Target, a Cro/Cl family transcriptional regulator from the Terrabacteria group (possibly a single domain): MIKNNISEIMKKKKMNITQLSEESSLHRNIISRLINNKTNGIDFSTMNKLCKALECQVGDLFIYIEE

Starting antibody Fv: VH: QVQLPESGPRLVKPSETLSLTCSVSGESISRQHVYWTWIRQHPGKGLEWIGNIRRSGFARYSPSLKTRLTISIDTSKNQFYLRLNSATAADTAVYYCARLYMGSPSAPDYKSGMDVWGQGTTVTVSS VL: DIVMTQSPLSLPVTPGEPASISCRSSQSDDDEFGYDDVDWYLQKPGQSPQLLIYLTSNRFSGVPDRFSGSGSGTYFTLKISRVEAEDVGVYYCMQDTPDQITFGQGTKVEIK

Here is the predicted structure of the unmutated complex.
């Protein structure tokens, strides 16, 4: 099971969805769906924008958890 | 060694614009994980956050000041700026710049906080 | 807006004795992230503030181990296990949220 840590990183970076949307140029809905686990995938372009705005690595955003 | 000297006029007339510069030395102002921060301290009082700015130009402003406040950054000069319009005597304070560092969880030296401060500059708003 | 309330505001201490300062954060009605970390800063007489503790309990580089931070939620504590003369000054807690940074009013620690 893949867990996204996007909201945990946002908390550490003191960014809300509005600020992340502005910094990443991602629509608020895309960010909201990702942090609420309502997506079945993510393209590389979206991952690139998140890592640049949050100044982190892809491995910070997503963690594999054995079930 | 990183240093953050503040500069600008020490005396400002009421209704004029209070303008300060923070010069960043010892590192690039474009460094990741940094929010370049302005803080002030009124005579005999505590610390008050004014605002900060990231290398991208994205700024946050204190709600009490935001209608008069502009913070900007010039990466080519390695400087960031404070402009406070319509100054009054209530704006008399010592003004500090500070580096707010918010490291990445994956960074080897993960840390946080305002770890570098300028010496402060006193600005008096008076006739 | 978030208000950080420190207690006590004035703390006279005898060298060698422990000291404790508390800090309580108010909450906004719509703050869904729950910001549960504070930093602690010391401003010695005539100096700029300096970082002591970040993320509630982490000592900044060079800070003596007699300083410790703890807390969670809205209540946080800075402790000095044995106060020394060099520890005099004003201590501030600070909370960083997406919209603003807020300092406590300060606690003046002085030798009695």
């Amino acid at each position: 099971m893949i867990k996204n840590n996007i909201s945990e990183i946002m908390k550490k970076k003191k960014m809300n969805i509005t600020q992340l949307s502005e910094e990443s140029s991602l629509h608020r809905n895309i960010i909201s769906r990702l942090i609420n686990n309502k997506t079945n995938g993510i393209d590389f372009s979206t991952m690139n924008k998140l890592c640049k705005a949050l100044e982190c690595q892809v491995g910070d955003l997503f963690i594999y958890i054995e079930e | 060694q990183v240093q953050l000297p503040e500069s600008g006029p020490r005396l400002v007339k009421p209704s004029e614009t209070l303008s300060l510069t923070c010069s960043v030395s010892g590192e690039s102002i474009s460094r990741q994980h940094v929010y370049w921060t302005w803080i002030r301290q009124h005579p005999g009082k505590g610390l008050e956050w004014i605002g900060n700015i990231r290398r991208s130009g994205f700024a946050r402003y204190s709600p009490s000041l935001k209608t008069r406040l502009t913070i900007s950054i010039d990466t080519s000069k390695n400087q960031f700026y404070l402009r406070l319009n319509s100054a009054t005597a209530a704006d008399t304070a010592v003004y500090y710049c500070a580096r707010l560092y918010m490291g990445s969880p994956s960074a080897p030296d993960y840390k946080s906080g305002m770890d570098v401060w300028g010496q402060g500059t006193t600005v008096t708003v008076s006739s | 807006d978030i208000v950080m309330t420190q207690s006590p505001l004035s703390l006279p201490v005898t060298p060698g004795e422990p000291a404790s300062i508390s800090c309580r954060s108010s909450q906004s009605d719509d703050d869904e992230f729950g910001y549960d970390d504070v930093d602690w800063y010391l401003q010695k007489p005539g100096q700029s503030p300096q970082l002591l503790i970040y993320l509630t309990s982490n000592r900044f580089s060079g800070v003596p181990d007699r300083f410790s931070g703890s807390g969670s939620g809205t209540y946080f504590t800075l402790k000095i296990s044995r106060v020394e003369a060099e520890d005099v000054g004003v201590y501030y807690c600070m909370q960083d949220t997406p919209d603003q940074i807020t300092f406590g009013q300060g606690t003046k620690v002085e030798i009695k």

The site comprised target Ile9 to Lys13, Gln19, Glu22, Glu23, Ala53 and Asp60 in helices, and Lys14 to Asn16, Glu55 and Cys56 in loops. Target residues carry no prefix here, while H: and L: mark the binder's heavy and light chains, each numbered sequentially. All structures and binding effects were computed with a model, and none was measured.

At the start, CDR-H1 and CDR-H2 met the acidic Glu23 and Glu55, with H:Arg54 and H:Arg55 forming salt bridges to the latter. CDR-H3 reached Lys12 to Lys14 and Asp60, and the light chain lay along the stretch from Met10 to Gln19.

In round 1, with H:p.Tyr110Phe, L:p.Asp96Glu and L:p.Thr97Ile, the binder's predicted hold on the target was about unchanged. L:Glu96 kept the packing and backbone hydrogen bond at Lys14, and the other mutated residues had only grazed the target. Elsewhere, a hydrogen bond to Lys11 appeared as others to Lys13 and Asp60 disappeared. The starting sequence remained the working design.

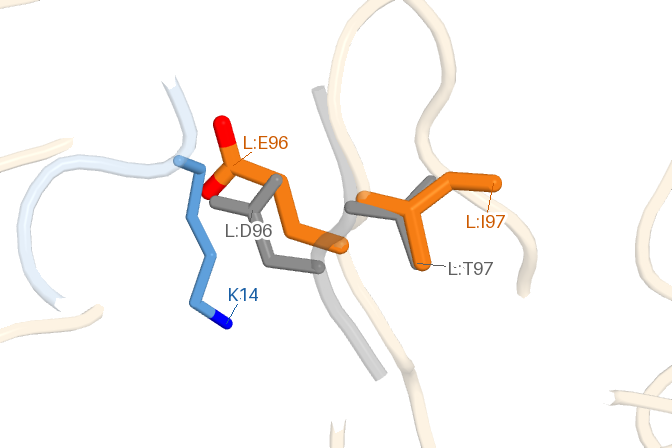
L:p.Asp96Glu and L:p.Thr97Ile beside Lys14, with old side chains gray, new ones orange and target residues blue. Only one of the repeated predictions is pictured each time, with dashes for its possible hydrogen bonds; the text follows the consensus of the predictions, so the two can differ.

In round 2, H:p.Val34Ala was predicted to be beneficial for binding, and it was kept. The alanine in CDR-H1 only brushed Glu55, but H:Arg54 gained a salt bridge to Glu23 and packing on Glu55. H:His33 also gained a hydrogen bond to the Glu55 backbone, while H:Tyr35 lost its bond to Lys13. The smaller side chain may have let its neighbours settle against the acidic patch.

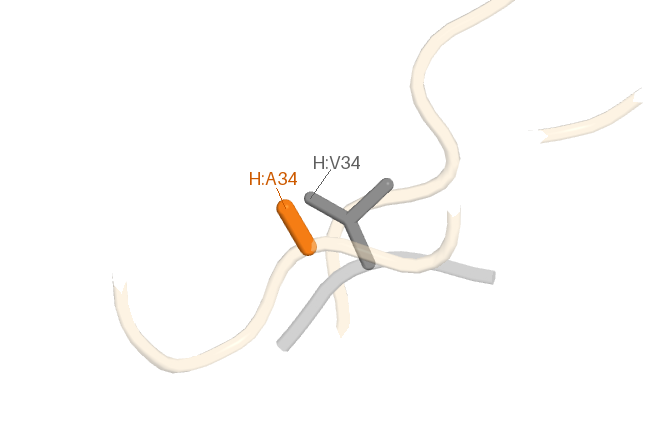
H:p.Val34Ala, with no target residue near enough to draw.

With H:p.Gln32Ile, L:p.Tyr35Phe and L:p.Asp99Asn in round 3, the modelled binder may well have bound more avidly, and all three were carried forward. H:Ile32 rested on Glu55 as the glutamine had, and L:Asn99 stayed at the fringe of Asn16 and Gln19. L:Phe35 lost the tyrosine's packing on Lys11 and Lys14, and H:His33 lost its bond to Lys13. These contacts did not explain the gain.

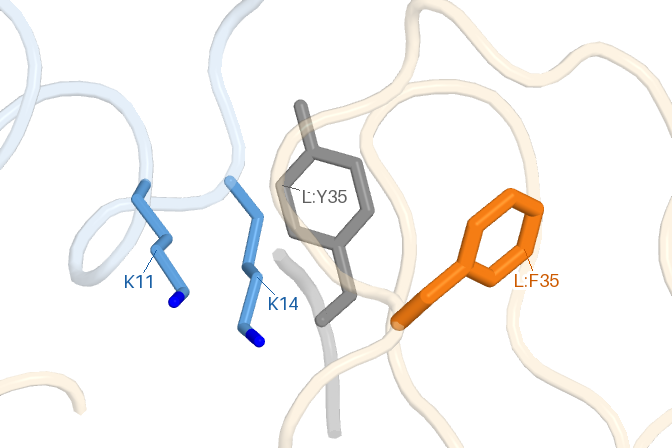
L:p.Tyr35Phe beside target Lys11 and Lys14.

In round 4, with H:p.Arg60Leu, H:p.Met102Gln, H:p.Ser106Thr and L:p.Asn99Glu, the predicted hold loosened sharply. No reliable pose emerged, so the new contacts were unknown. In the working design, H:Met102 lay against Lys13 and Lys14, and H:Ser106 hydrogen-bonded to Asp60. A polar glutamine might have suited the lysines' hydrocarbon stems less well, though it was not tested alone.

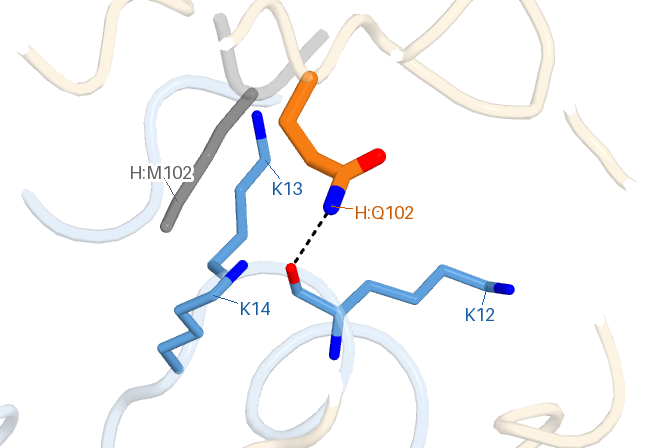
H:p.Met102Gln with target Lys12, Lys13 and Lys14.

In round 5, H:p.Phe58Tyr was computed to be strongly detrimental relative to the working design. The CDR-H2 phenylalanine had packed against Met15, Gln19 and Glu23, and tyrosine gave up the Gln19 contact. Since only a hydroxyl was added, that group probably lacked room or a hydrogen-bonding partner.

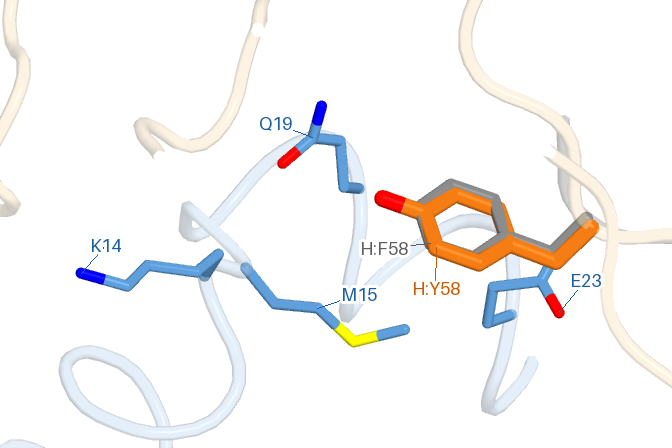
H:p.Phe58Tyr among target Met15, Gln19 and Glu23.

With H:p.Tyr35Asp, H:p.Pro105Val, H:p.Tyr110Phe and L:p.Asp96Ser in round 6, the binder was expected to bind far less avidly. It could not be placed on the target with confidence. H:Pro105 had rested on Ile9 and Lys12, and L:Asp96 on Lys14. Losing the rigid proline may have unsettled CDR-H3, but any of the mutations could have contributed.

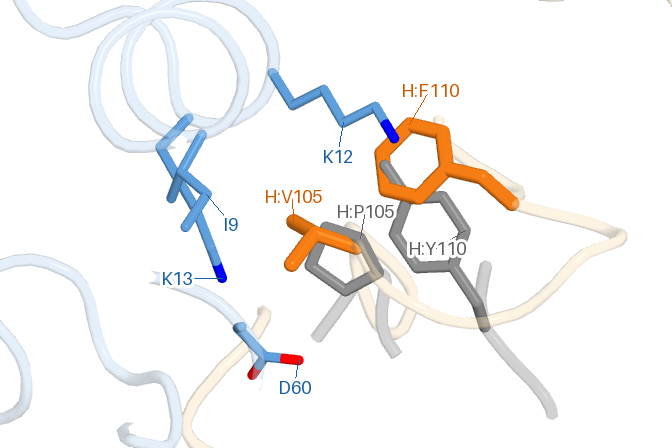
H:p.Pro105Val and H:p.Tyr110Phe near target Ile9, Lys12, Lys13 and Asp60.

In round 7, with H:p.Tyr35His, H:p.Ser104Lys, L:p.Asp96Tyr and L:p.Asn99Asp, the modelled hold became much looser. H:Ser104 had hydrogen-bonded to Asp60, whereas lysine merely skimmed it despite the complementary charge. L:Tyr96 still lay on Lys14 but lacked the backbone hydrogen bond, and the other mutated positions stayed marginal. H:Phe58 also shifted from Met15 and Gln19 toward Glu22, suggesting a wider disturbance.

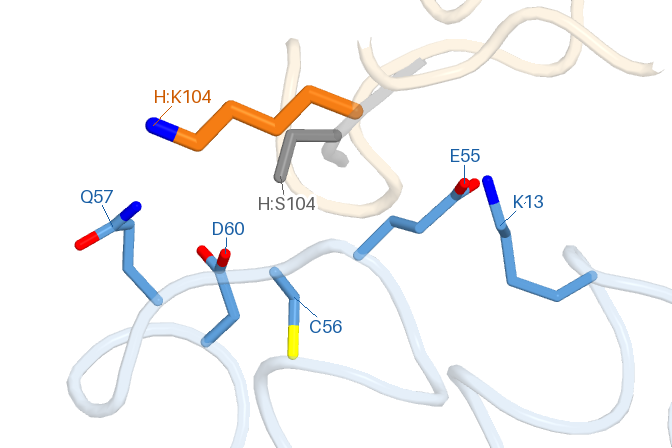
H:p.Ser104Lys near target Gln57 and Asp60.

In round 8, H:p.Ser106Gly, L:p.Phe33Leu and L:p.Pro98Asp were together likely, by prediction, to be very harmful to binding. The variant had no dependable pose. Each replaced residue had made contact: H:Ser106 with Asp60, L:Phe33 with Lys11, and L:Pro98 with Lys14, Met15, Asn16 and Gln19. Aspartate may have been a poor substitute for that closely fitted CDR-L3 proline, since burying a charge is costly.

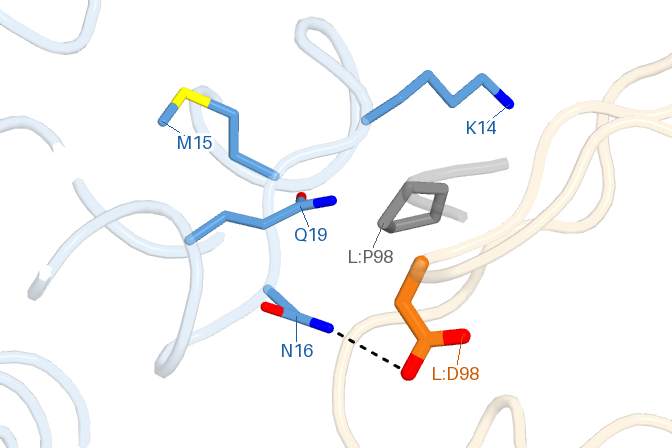
L:p.Pro98Asp with target Lys14, Met15, Asn16 and Gln19.

With H:p.Tyr35Asp, H:p.Arg54Thr, H:p.Phe58Tyr and H:p.Arg60Ala in round 9, the modelled binder may well have bound much less avidly. Its position on the target was uncertain. H:Arg54 had bridged Glu23 and Glu55 and bonded to the Ala53 backbone, a role for which threonine lacks both reach and charge. The set also made the binder more negative opposite an acidic patch and included the tyrosine that had fared badly in round 5.

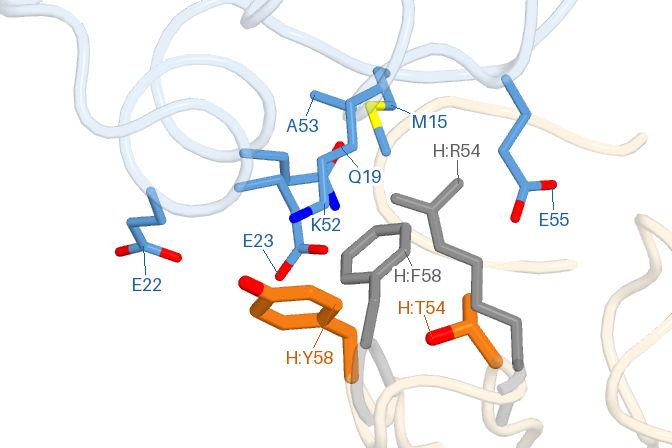
H:p.Arg54Thr and H:p.Phe58Tyr, laid onto the working design's pose, near target Gln19, Glu23, Ala53 and Glu55.

In round 10, with H:p.Ser56Thr, H:p.Phe58Ile, L:p.Phe33Gln and L:p.Asp96Trp, the predicted hold tightened, and this became the working design. H:Thr56 preserved the hydrogen bond to Glu23, while H:Ile58 packed on Glu23 alone and L:Gln33 let go of Lys11. L:Trp96 kept the backbone bond and packing at Lys14, offering a broad ring of the kind that suits lysine.

Elsewhere, H:Arg60 settled on Gln19, H:Arg54 moved its packing from Glu55 to Glu23, and the H:Pro105 backbone bonded to Lys12. Bonds from H:Ser104 to Asp60 and from H:His33 to the Glu55 backbone were lost. No single mutation could be credited.

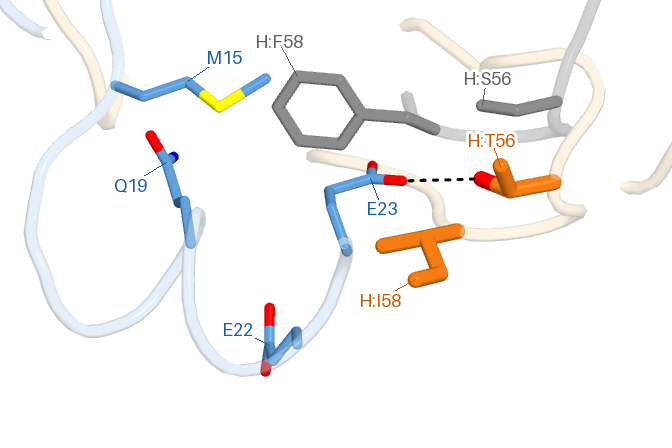
H:p.Phe58Ile and H:p.Ser56Thr with target Met15, Gln19, Glu22 and Glu23.

In round 11, H:p.Ile32Pro, L:p.Asp31Asn, L:p.Gly34Ile and L:p.Asp37Ile were predicted to be highly detrimental relative to the new working design. H:Pro32 still packed on Glu55, and the CDR-L1 positions had faint contacts at most, before or after. H:Pro105, however, left Cys56 and Asp60 to pack on Lys12 and Lys13. Removing acidic residues near the target's lysines may have mattered, though the direct contacts showed no clear cause.

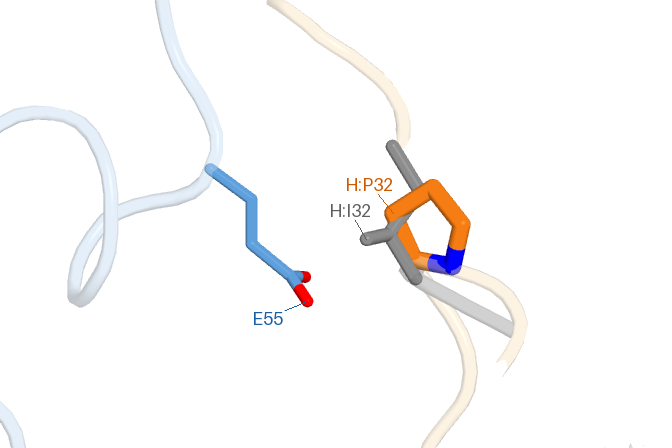
H:p.Ile32Pro beside target Glu55.

With H:p.Ile32Thr, H:p.Met102Tyr and H:p.Ser104Asp in round 12, the binder was expected to bind far less avidly. H:Thr32 lost the packing on Glu55. H:Tyr102 gained a hydrogen bond to Glu55 but gave up the methionine's packing on Lys14 and backbone bond to Lys13. H:Asp104 brought a negative charge close to Asp60, where repulsion was plausible.

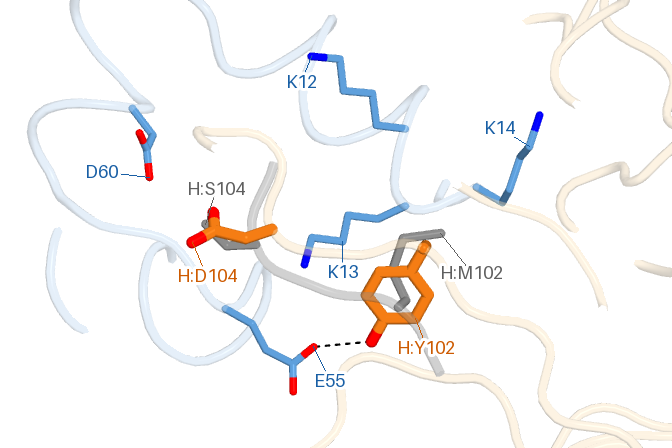
H:p.Met102Tyr and H:p.Ser104Asp near target Lys13, Lys14, Glu55 and Asp60.

In round 13, with H:p.Ser104Asp alone, the computed hold again loosened greatly. The serine had by then only light contact with Lys13 and Glu55, but aspartate sat near the like charge of Asp60, and H:Pro105 withdrew from Cys56 and Asp60. Repulsion probably displaced the loop, so even a position with little contact could be sensitive to charge.

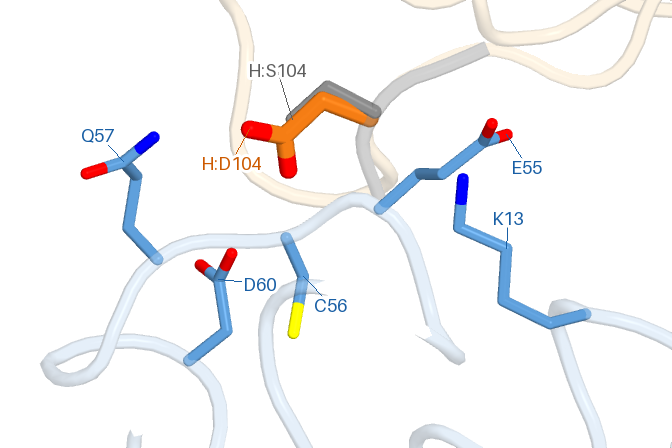
H:p.Ser104Asp with target Lys13, Glu55, Cys56 and Asp60.

In round 14, H:p.Thr56Lys was likely, on the model's prediction, to be strongly detrimental to binding. Threonine had hydrogen-bonded to Glu23, whereas lysine bonded to that residue's backbone and formed no salt bridge. H:Ile32 lost its packing on Glu55, and CDR-H3 lost contacts with Lys13 and Asp60. Lysine was perhaps too long for a place that suited a short hydroxyl side chain.

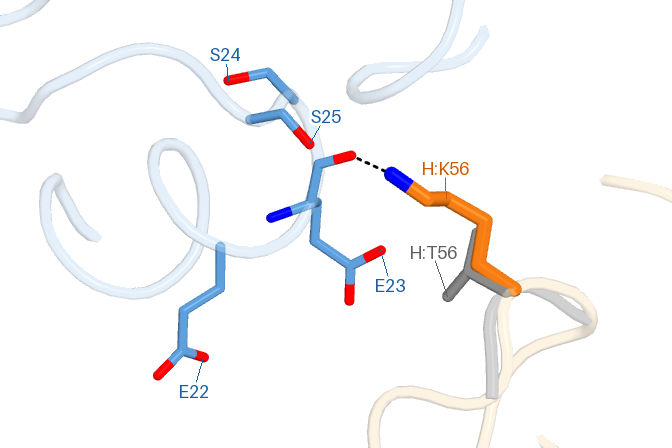
H:p.Thr56Lys beside target Glu22, Glu23, Ser24 and Ser25.

With L:p.Asp31Arg in round 15, the modelled binder may well have bound far less avidly. The aspartate had only grazed Asn16 and arginine made no lasting contact, so direct contacts did not account for so large a loss. One possibility was longer-range repulsion from the lysine-rich stretch between Lys11 and Lys14.

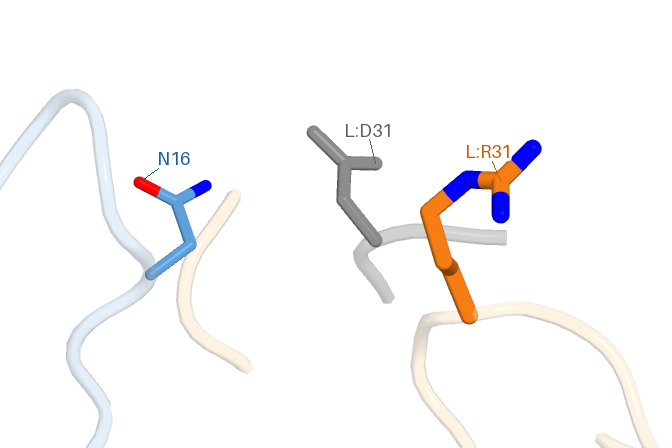
L:p.Asp31Arg near target Asn16.

In round 16, with H:p.Tyr110Phe, the predicted hold loosened. The tyrosine had packed on Lys12 and hydrogen-bonded to its backbone, and phenylalanine did neither, which suggested that the hydroxyl anchored the ring. The same mutation had been part of the neutral set in round 1, but the tyrosine had then scarcely reached Lys12 and presumably had less to lose.

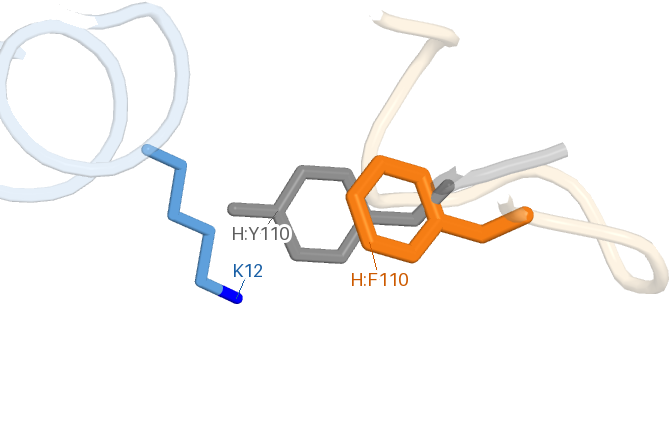
H:p.Tyr110Phe beside target Lys12.

In round 17, H:p.Arg54Tyr, H:p.Pro105Gly, H:p.Ser106Thr and L:p.Asp31Leu were predicted to be severely detrimental. No trustworthy pose was obtained. The set removed both the arginine that paired with Glu23 and Glu55 and the proline that lay on Ile9, Cys56 and Asp60. Either loss could have been costly, but the effects of the mutations were not separable.

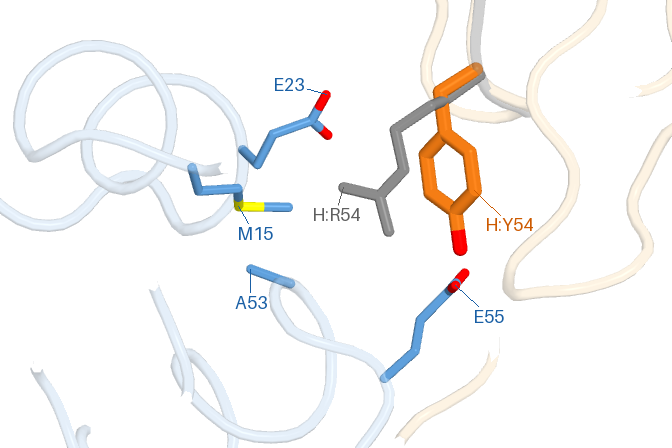
H:p.Arg54Tyr, laid onto the working design's pose, with target Met15, Glu23, Ala53 and Glu55.

With H:p.Ile58Arg, L:p.Asp31Leu and L:p.Trp96Phe in round 18, the binder was expected to bind much less avidly. H:Arg58 added a salt bridge to Glu23 and a bond to the Glu22 backbone, and L:Phe96 kept the Lys14 contacts. Against that, H:Arg60 lost its packing on Gln19, H:Pro105 lost contacts with Lys12 and Asp60, and L:Leu31 touched nothing steadily. Those shifts, or the missing aspartate charge, may have outweighed the new bonds.

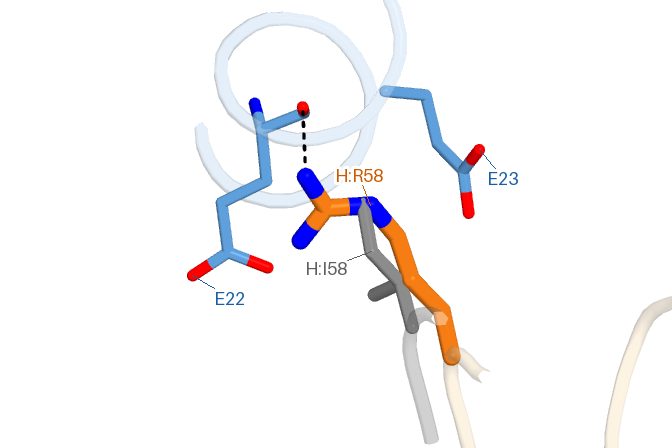
H:p.Ile58Arg beside target Glu22 and Glu23.

The best design overall was the one from round 10, with a confidently modelled interface and far better predicted binding than the start. It carried H:p.Gln32Ile, H:p.Val34Ala, H:p.Ser56Thr, H:p.Phe58Ile, L:p.Phe33Gln, L:p.Tyr35Phe, L:p.Asp96Trp and L:p.Asp99Asn.

Final sequence: VH: QVQLPESGPRLVKPSETLSLTCSVSGESISRIHAYWTWIRQHPGKGLEWIGNIRRTGIARYSPSLKTRLTISIDTSKNQFYLRLNSATAADTAVYYCARLYMGSPSAPDYKSGMDVWGQGTTVTVSS VL: DIVMTQSPLSLPVTPGEPASISCRSSQSDDDEQGFDDVDWYLQKPGQSPQLLIYLTSNRFSGVPDRFSGSGSGTYFTLKISRVEAEDVGVYYCMQWTPNQITFGQGTKVEIK

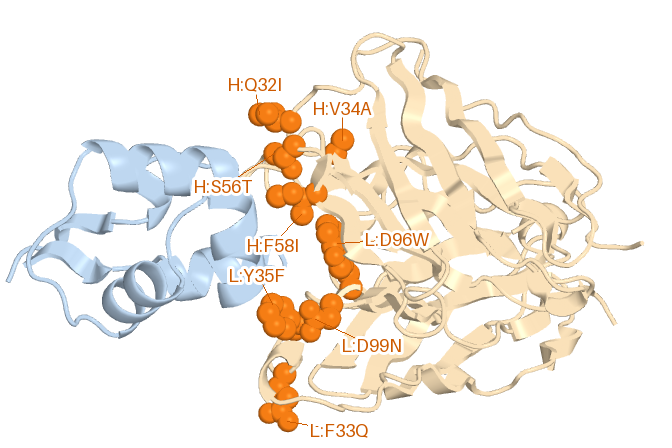
The final complex, with the target pale blue, the binder pale orange and side chains that differ from the start as orange spheres.

At the acidic patch, the predictions favored keeping H:Arg54 between Glu23 and Glu55, H:Arg55 at Glu55 and H:Arg60 at Glu22, although none was mutated alone. They also favored a small H:Ala34, a short hydroxyl side chain at H:56, and nonpolar isoleucine or phenylalanine at H:58, with H:Ile32 and H:His33 resting on Glu55.

Along the lysine-rich stretch, the preferred design relied on packing and backbone hydrogen bonds. H:Met102, L:Phe35 and L:Trp96 lay against the lysines, H:Tyr110 offered its hydroxyl to the Lys12 backbone, and L:Pro98 covered Lys14 to Asn16. H:Pro105 and H:Ser106 extended the interface to Asp60.

The predictions argued against aspartate at H:104, lysine at H:56, tyrosine at H:58, arginine at L:31, and removing the H:Tyr110 hydroxyl once it was engaged. Every variant that replaced L:Asp31, H:Pro105 or L:Pro98 also fared badly, though mostly alongside other mutations. Adding a positive charge near a target acid was not enough in any round that tried it, so the predictions appeared to favor a side chain that fitted its space over one that merely matched in charge.